User: What surface does this nanobody cover on its target, a FeoA domain protein from Eubacteriales?

Target: MPLLLAETGTSYTIVRICGSEKIKHYLESLGFIAGTAIVVVSKFNDYFLVNVKGSRIGIGREMAKRVIIR

Starting nanobody: EVQLVESGGGLVKPGGSLRLSCAASGFFSDFLLVAWFRQAPGKEREFVSAITRGGSIHYARSVKGRFTISRDNAKNSLYLQMNSLRAEDTAVYYCAASWVYLGYSPEKIYLYWGQGTLVTVSS

Modelled complex:
């Protein structure tokens, strides 16, 4: 399912990144890599605060749609 | 496709002022973070200032108190008011935009960049 639909506090595994090679490389360079654990720490109106590879990253709705999790 | 176009660069004397503008196309004001960077001849590109979609502002220590970042969401534009300019401020200034936020603004989070506008501070 897209990261957009994740529950806060639950650990998920990144399956893949959807989009162009530019978008995929962009998100992978930030730690959004298949097999990596991800947790949504908080949801705000305009972005998701996530923890991935020990980093806290704000990610907007547009990019949260492209991160596929299980 | 998002395009960023900077303008307002030029030649100015030390102590002078310039105002830079950056116009965005495509994905308007939806970026979480928009910023100014600069690159002096022979140096690495460095952070100048950033503003979040929510209005939080960050400045590099070297420009704090002299430069003011602002944006106009209705015009899809980012501005940099530069006062008390010094020779060390001579650089090509770049506008950049990010879909993500990291608290501070490492260059790697910015997906879109303008071509740059030259600012020369010289007597």
């Amino acid at each position: 399912m897209p990261l957009l639909l994740a529950e806060t506090g639950t650990s998920y595994t990144i399956v893949r990144i959807c989009g162009s090679e530019k978008i995929k490389h962009y998100l992978e360079s930030l730690g959004f890599i298949a097999g990596t654990a991800i947790v949504v720490v908080s949801k705000f109106n305009d972005y998701f605060l996530v923890n991935v590879k020990g980093s806290r990253i704000g990610i907007g709705r547009e990019m949260a749609k492209r991160v596929i999790i299980r | 496709e998002v395009q960023l176009v900077e303008s307002g660069g030029g030649l100015v004397k030390p102590g002078g002022s310039l105002r830079l503008s950056c116009a965005a196309s495509g994905f308007f004001s939806d970026f979480l973070l928009v910023a100014w960077f600069r690159q002096a001849p022979g140096k690495e590109r460095e952070f100048v200032s950033a503003i979040t979609r929510g209005g939080s502002i960050h400045y590099a220590r070297s420009v704090k108190g002299r430069f003011t970042i602002s944006r106009d969401n209705a015009k899809n534009s980012l501005y940099l008011q530069m006062n008390s300019l010094r020779a060390e401020d001579t650089a090509v200034y770049y506008c950049a935009a990010s879909w993500v936020y990291l608290g501070y603004s490492p260059e790697k989070i910015y997906l879109y960049w303008g071509q740059g506008t030259l600012v020369t501070v010289s007597s």

Reply: It covers a largely hydrophobic patch where helices meet a strand. Numbering each chain sequentially, without an antibody scheme, the target offers helical Lys22, Tyr26, Leu30 and Met63, a strand through Ile57, Gly58 and Ile59, and a loop bearing Asp46 and Tyr47. The binder's CDR3 supplies most of the contact. All structures and binding changes here are computed rather than measured. Each variant is made from, and compared with, the best design so far, called the baseline.

User: In CDR3, binder Leu102 rests against target Ile57. Would you keep the L102A variant or drop it?

Reply: Keep it; predicted binding improves, so it becomes the baseline. Alanine still reaches Ile57, which suggests that leucine's extra bulk is unnecessary there.

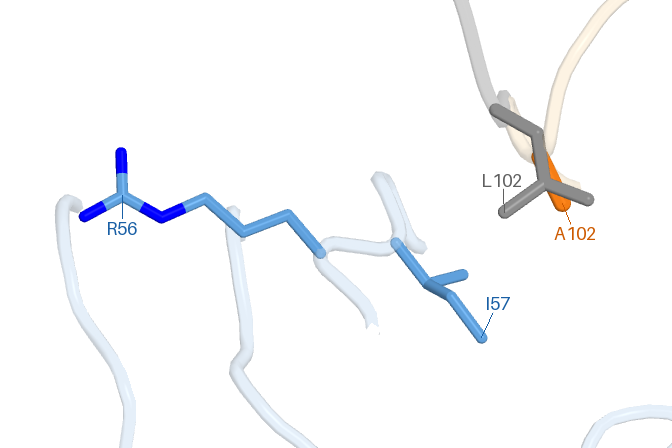
L102A beside target Arg56 and Ile57, with the old side chain gray, the new one orange and target residues blue. Only one of the repeated predictions is pictured each time, with dashes for its possible hydrogen bonds; a bond that most other predictions lack is treated as absent in the text.

User: Binder Tyr101 in CDR3 touches target Tyr47 and Gly58, with a backbone-to-backbone hydrogen bond to the latter. How would you categorise Y101S?

Reply: Strongly affinity-reducing, by prediction. Serine keeps the backbone bond but loses the packing, probably being too short to reach Tyr47. Elsewhere, binder Arg53 loses a salt bridge to target Asp46 and binder Trp99 lets go of target Tyr26, although binder Lys108 gains contact with target Leu30.

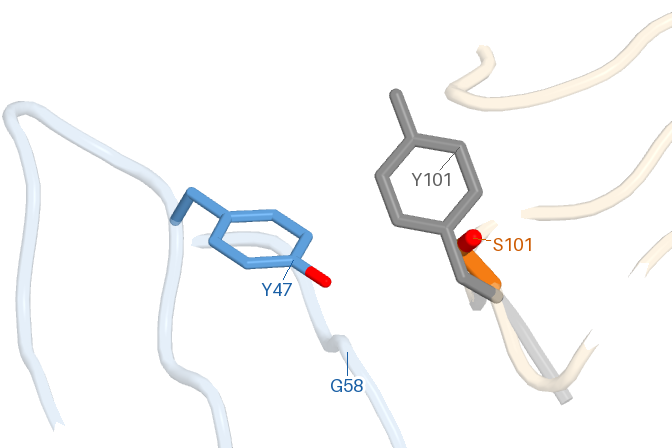
Y101S beside target Tyr47 and Gly58.

User: The binder's CDR3 residue Ile109 touches target Leu30 and hydrogen-bonds through its backbone to target Tyr26. I109Y would impair recognition: true?

Reply: True, recognition is predicted to suffer. Tyrosine keeps the same contacts, so they don't explain the loss; its ring may simply fit less comfortably.

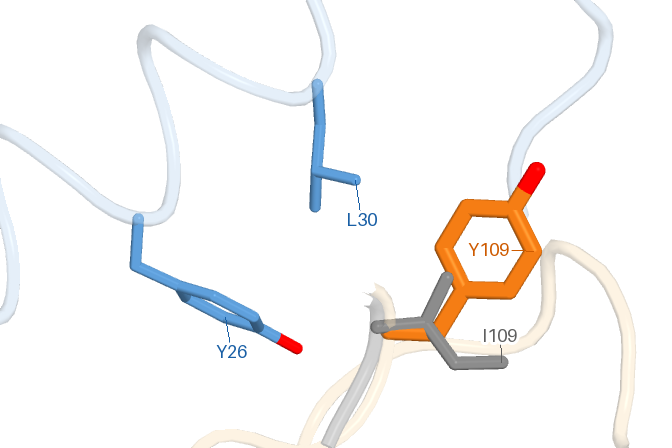
I109Y near target Tyr26 and Leu30.

User: L32R/I109M changes that same isoleucine along with binder Leu32, which lies against target Tyr47 and Ile59 from CDR1. Does this variant bind more or less avidly?

Reply: Far less avidly, the prediction suggests, and no reliable bound arrangement emerges. Arginine's charge may be unwelcome among hydrophobic neighbours, but neither swap can be blamed alone.

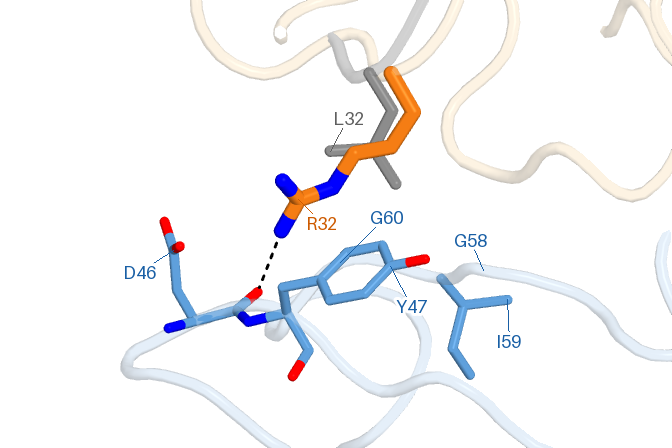
L32R near target Tyr47, Ile59 and their neighbours.

User: Binder Trp99 in CDR3 leans on target Tyr26 and Met63, its backbone hydrogen-bonding to Tyr26. Summarise the consequence of W99L.

Reply: Enhanced binding is predicted, and W99L joins L102A in the baseline. Leucine preserves those interactions, so a smaller hydrophobic side chain perhaps settles more easily against the helices.

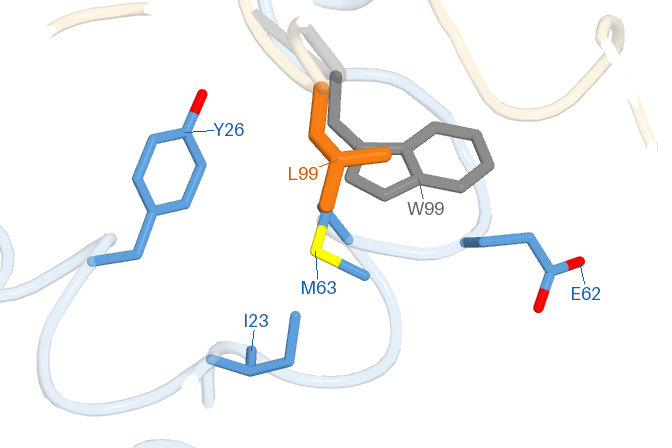
W99L among target Ile23, Tyr26, Glu62 and Met63.

User: Next along CDR3, Val100 nestles among target Tyr26, Leu30, Ile57 and Ile59. How would you describe the impact of V100D?

Reply: Very negative, most likely: the prediction cannot place the binder with confidence. Burying a carboxylate in this greasy hollow would presumably strip away its water with little compensation.

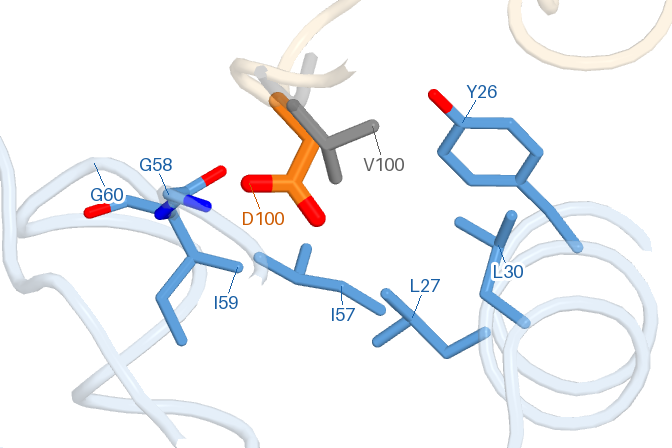
V100D, laid onto the earlier design's pose, among target Tyr26, Leu30, Ile57 and Ile59.

User: Would you keep or drop V100A, at that same valine?

Reply: Drop it; modelled binding suffers. Alanine touches target Tyr26 and makes a backbone hydrogen bond to it, but no longer reaches Leu30, Ile57 or Ile59. The hollow apparently needs filling as well as a nonpolar occupant.

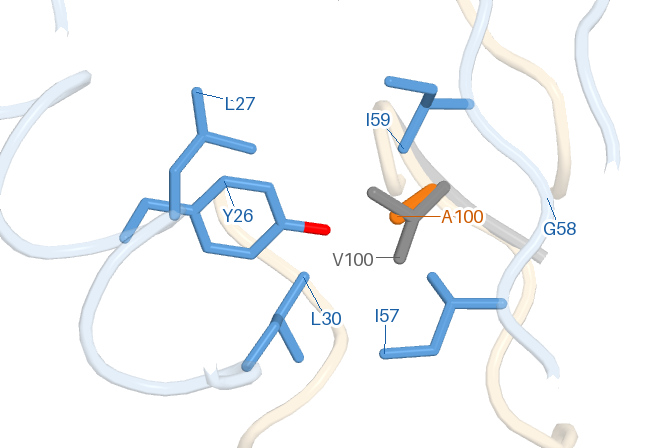
V100A among target Tyr26, Leu30, Ile57 and Ile59.

User: Categorise Y101L/P106Q. Binder Tyr101 contacts target Tyr47 and Gly58, while Pro106, also in CDR3, has no consistent target partner.

Reply: Affinity-enhancing, as computed, and both swaps enter the baseline. Leu101 retains the packing and the Gly58 backbone bond, Gln106 makes no lasting contact, and binder Ala102 slips off target Ile57. Location makes leucine the more plausible contributor, but the effects aren't separated.

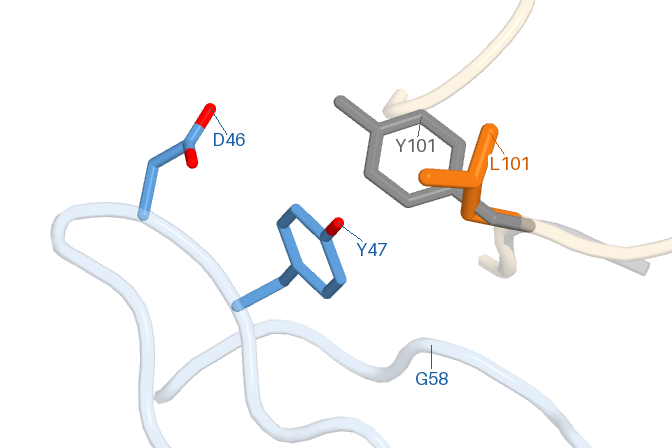
Y101L beside target Asp46, Tyr47 and Gly58.

User: Binder His58 in CDR2 has no regular target contact, and binder Ile109 has its backbone bond to target Tyr26. H58Y/I109V would impair recognition: true?

Reply: Not true; predicted recognition stays about level, and the baseline stands. The new tyrosine finds no stable partner either, and valine keeps the bond, so little changes at the interface.

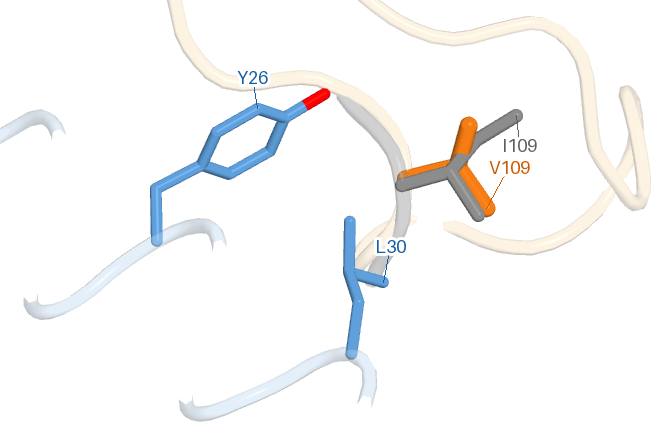
I109V near target Tyr26 and Leu30.

User: Binder Leu111 in CDR3 sits against target Lys22 and Tyr26. After L111V, is binding more or less avid?

Reply: Apparently neither; computed binding looks unchanged, so leucine stays. Valine touches the same residues, suggesting that a shorter hydrophobic group suffices.

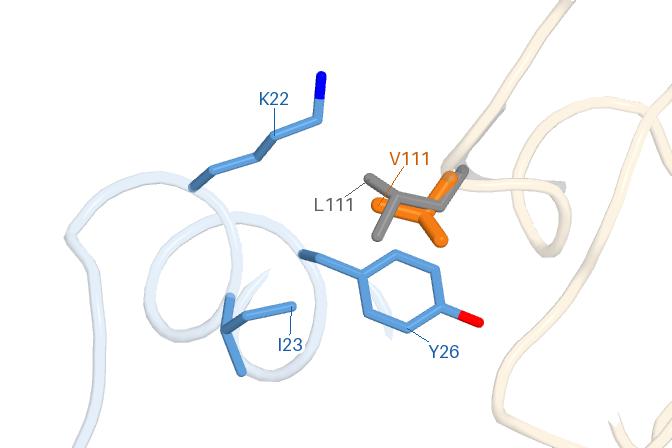
L111V beside target Lys22, Ile23 and Tyr26.

User: Binder Val100 now touches target Tyr26, Leu30 and Ile57, while binder Leu101 meets target Tyr47 and Gly58. Summarise what V100I/L101I does.

Reply: Reduced binding is expected. Ile100 adds contact with target Ile59, while Ile101 keeps Tyr47 and the backbone bond but stops nestling against Gly58. Adjacent beta-branched residues may fit awkwardly along the target strand, though either swap could be responsible.

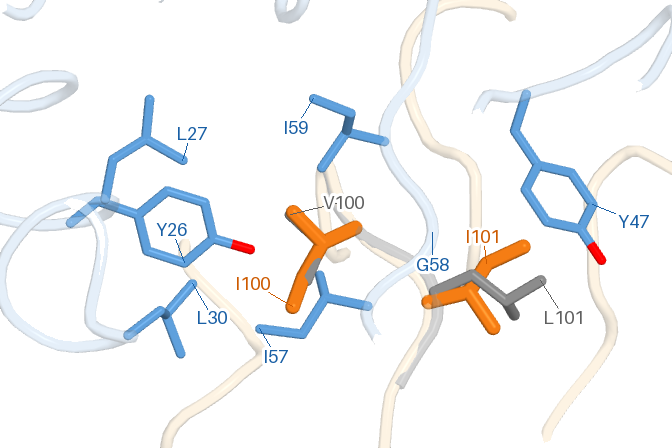
V100I/L101I near target Tyr26, Leu30, Tyr47 and Ile57 through Ile59.

User: In CDR2, binder Arg53 forms a salt bridge with target Asp46 and hydrogen-bonds to its backbone. Binder Leu99 touches target Tyr26 and Met63, with a backbone bond to Tyr26. What is the impact of R53H/L99I?

Reply: Negative, going by the prediction. His53 lies against target Asp46 and Tyr47 without arginine's polar links, and Ile99 keeps the packing but loses the backbone bond. Either loss could matter.

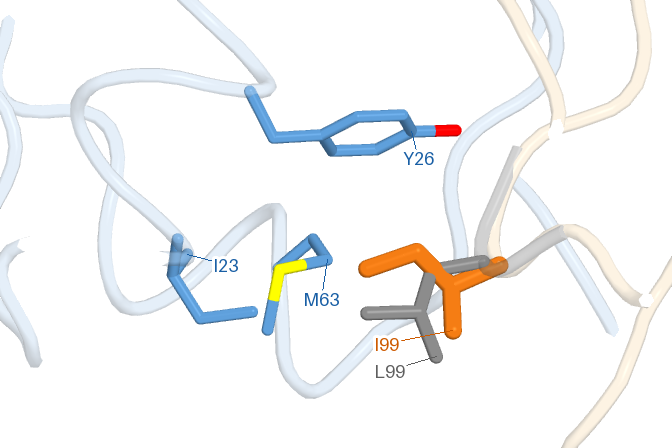
L99I among target Ile23, Tyr26 and Met63.

User: R53K alone replaces that arginine bonded to target Asp46. Keep or drop?

Reply: Either way; predicted binding hardly shifts, and the baseline retains arginine. Lysine makes no persistent target contact, which suggests the Asp46 links are dispensable, perhaps because water competes for them.

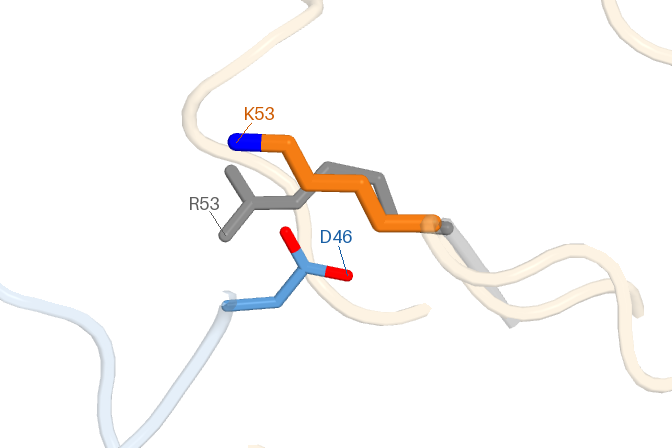
R53K near target Asp46.

User: Categorise L101F, where the binder's leucine meets target Tyr47 and Gly58.

Reply: Affinity-reducing, as modelled. Phenylalanine keeps its contact and backbone bond with Gly58 but loses Tyr47. Binder Arg53 and Ala102 gain packing against target Asp46 and Ile57 respectively, seemingly too little to compensate. As with serine, losing Tyr47 may be the cost.

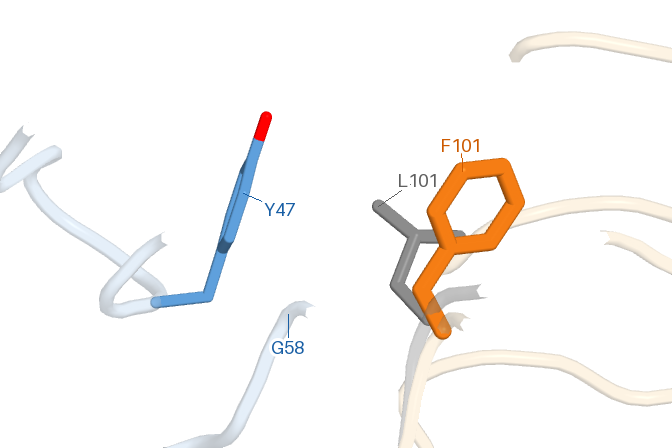
L101F beside target Tyr47 and Gly58.

User: Take I109V by itself, at the binder position whose backbone bonds to target Tyr26. Is it true that recognition would be impaired?

Reply: Not true; it is expected to hold steady, and isoleucine stays. The bond survives, plausibly because it needs only the main chain. Binder Arg53 also settles against target Asp46, and binder Ala102 against target Ile57, without evident benefit.

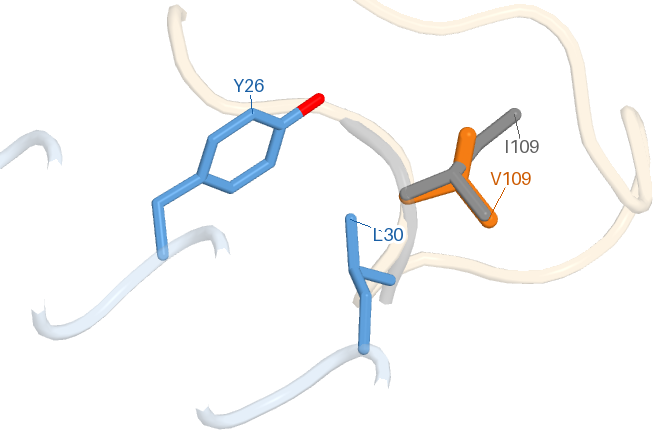
I109V beside target Tyr26 and Leu30.

User: L111D replaces the binder leucine lying against target Lys22 and Tyr26. More or less avid?

Reply: Much less avid in the prediction, with no dependable binding geometry. A nearby lysine might seem to invite aspartate, but valine's tolerance and this result together suggest that the site needs nonpolar contact with Lys22's hydrocarbon stem and Tyr26's ring.

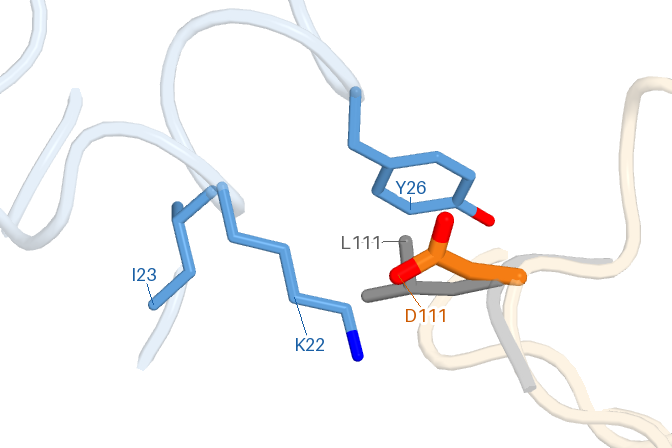
L111D near target Lys22, Ile23 and Tyr26.

User: Binder Lys108 in CDR3 only grazes target Tyr26 and Leu30. Summarise the consequence of K108W.

Reply: Reduced binding, by computation. Tryptophan presses against Leu30 and binder Ala102 regains target Ile57, but binder Leu99 loses its packing with Tyr26. The large ring may nudge the loop away from a more useful contact.

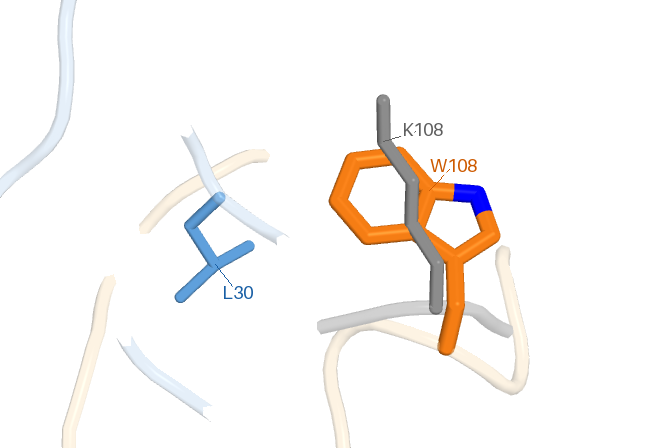
K108W beside target Leu30.

User: Binder Gly54 in CDR2 just brushes target Asp46, and binder Leu101 contacts target Tyr47 and Gly58. How would you describe the impact of G54K/L101K?

Reply: Negligible, the prediction suggests, so neither swap is carried forward. Lys54 finds no regular partner, and binder Arg53 loses its hydrogen bond to Asp46's backbone. Lys101 gives up packing with Gly58 but keeps the backbone bond and Tyr47, its long hydrocarbon stem possibly standing in for leucine.

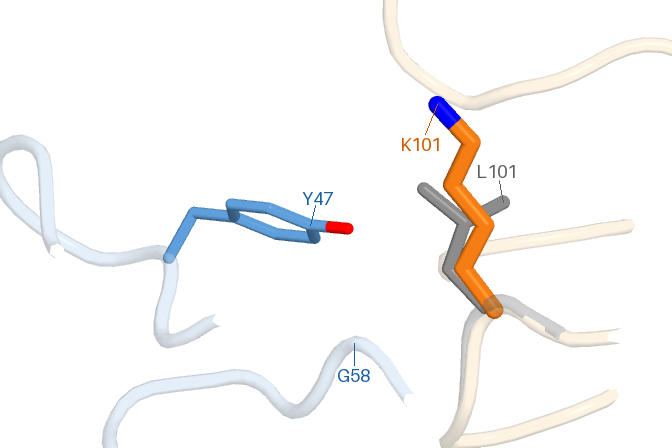
L101K beside target Tyr47 and Gly58.

User: Binder Asp30 in CDR1 has no lasting target contact, while binder Ile109 still bonds to target Tyr26. Would you keep or drop D30S/I109V?

Reply: Either way; modelled binding is about the same, so the baseline holds. Ser30 remains unengaged and Val109 keeps the backbone bond. Binder Arg53 and Ala102 gain packing with target Asp46 and Ile57, while binder Leu99 loses its packing with Tyr26; these shifts may be minor or may cancel.

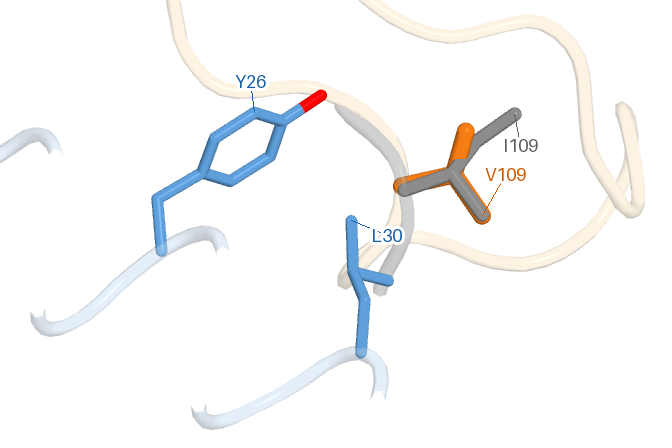
I109V alongside target Tyr26 and Leu30.

User: Which design comes out best overall?

Reply: The one carrying W99L/Y101L/L102A/P106Q. It is predicted to bind far better than the start, with a confidently modelled interface.

Its sequence: EVQLVESGGGLVKPGGSLRLSCAASGFFSDFLLVAWFRQAPGKEREFVSAITRGGSIHYARSVKGRFTISRDNAKNSLYLQMNSLRAEDTAVYYCAASLVLAGYSQEKIYLYWGQGTLVTVSS

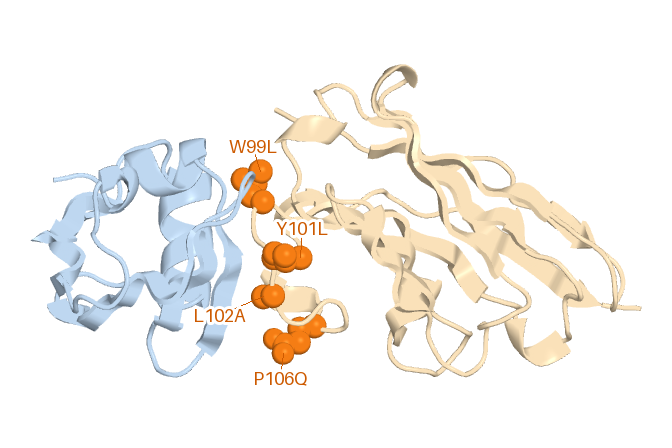
The whole final complex, with the target pale blue, the binder pale orange and side chains that differ from the start as orange spheres.

User: What does this target want from a binder?

Reply: The predictions favor compact hydrophobic side chains along CDR3: leucine at 99 against target Tyr26 and Met63, valine at 100 among target Tyr26, Leu30 and Ile57, and a small alanine at 102. Binder position 101 seems to need a side chain that reaches target Tyr47, as leucine does, while its backbone pairs with target Gly58. Position 111 takes leucine or valine against target Lys22 and Tyr26.

Target Tyr26 is the hub, also hydrogen-bonding to binder Ser98 and the backbones of Leu99 and Ile109; valine serves equally at 109. Around the edge, binder Leu32 meets target Ile59, and binder Glu1 and Tyr112 meet target Lys22, the glutamate through a salt bridge. Binder Arg53's bridge to target Asp46 appears optional.

Above all, the predictions favor avoiding aspartate at binder positions 100 and 111, serine at 101, and the L32R/I109M pair. They also count against alanine at 100, phenylalanine at 101, bulky aromatics at 108 or 109, and the pairs V100I/L101I and R53H/L99I.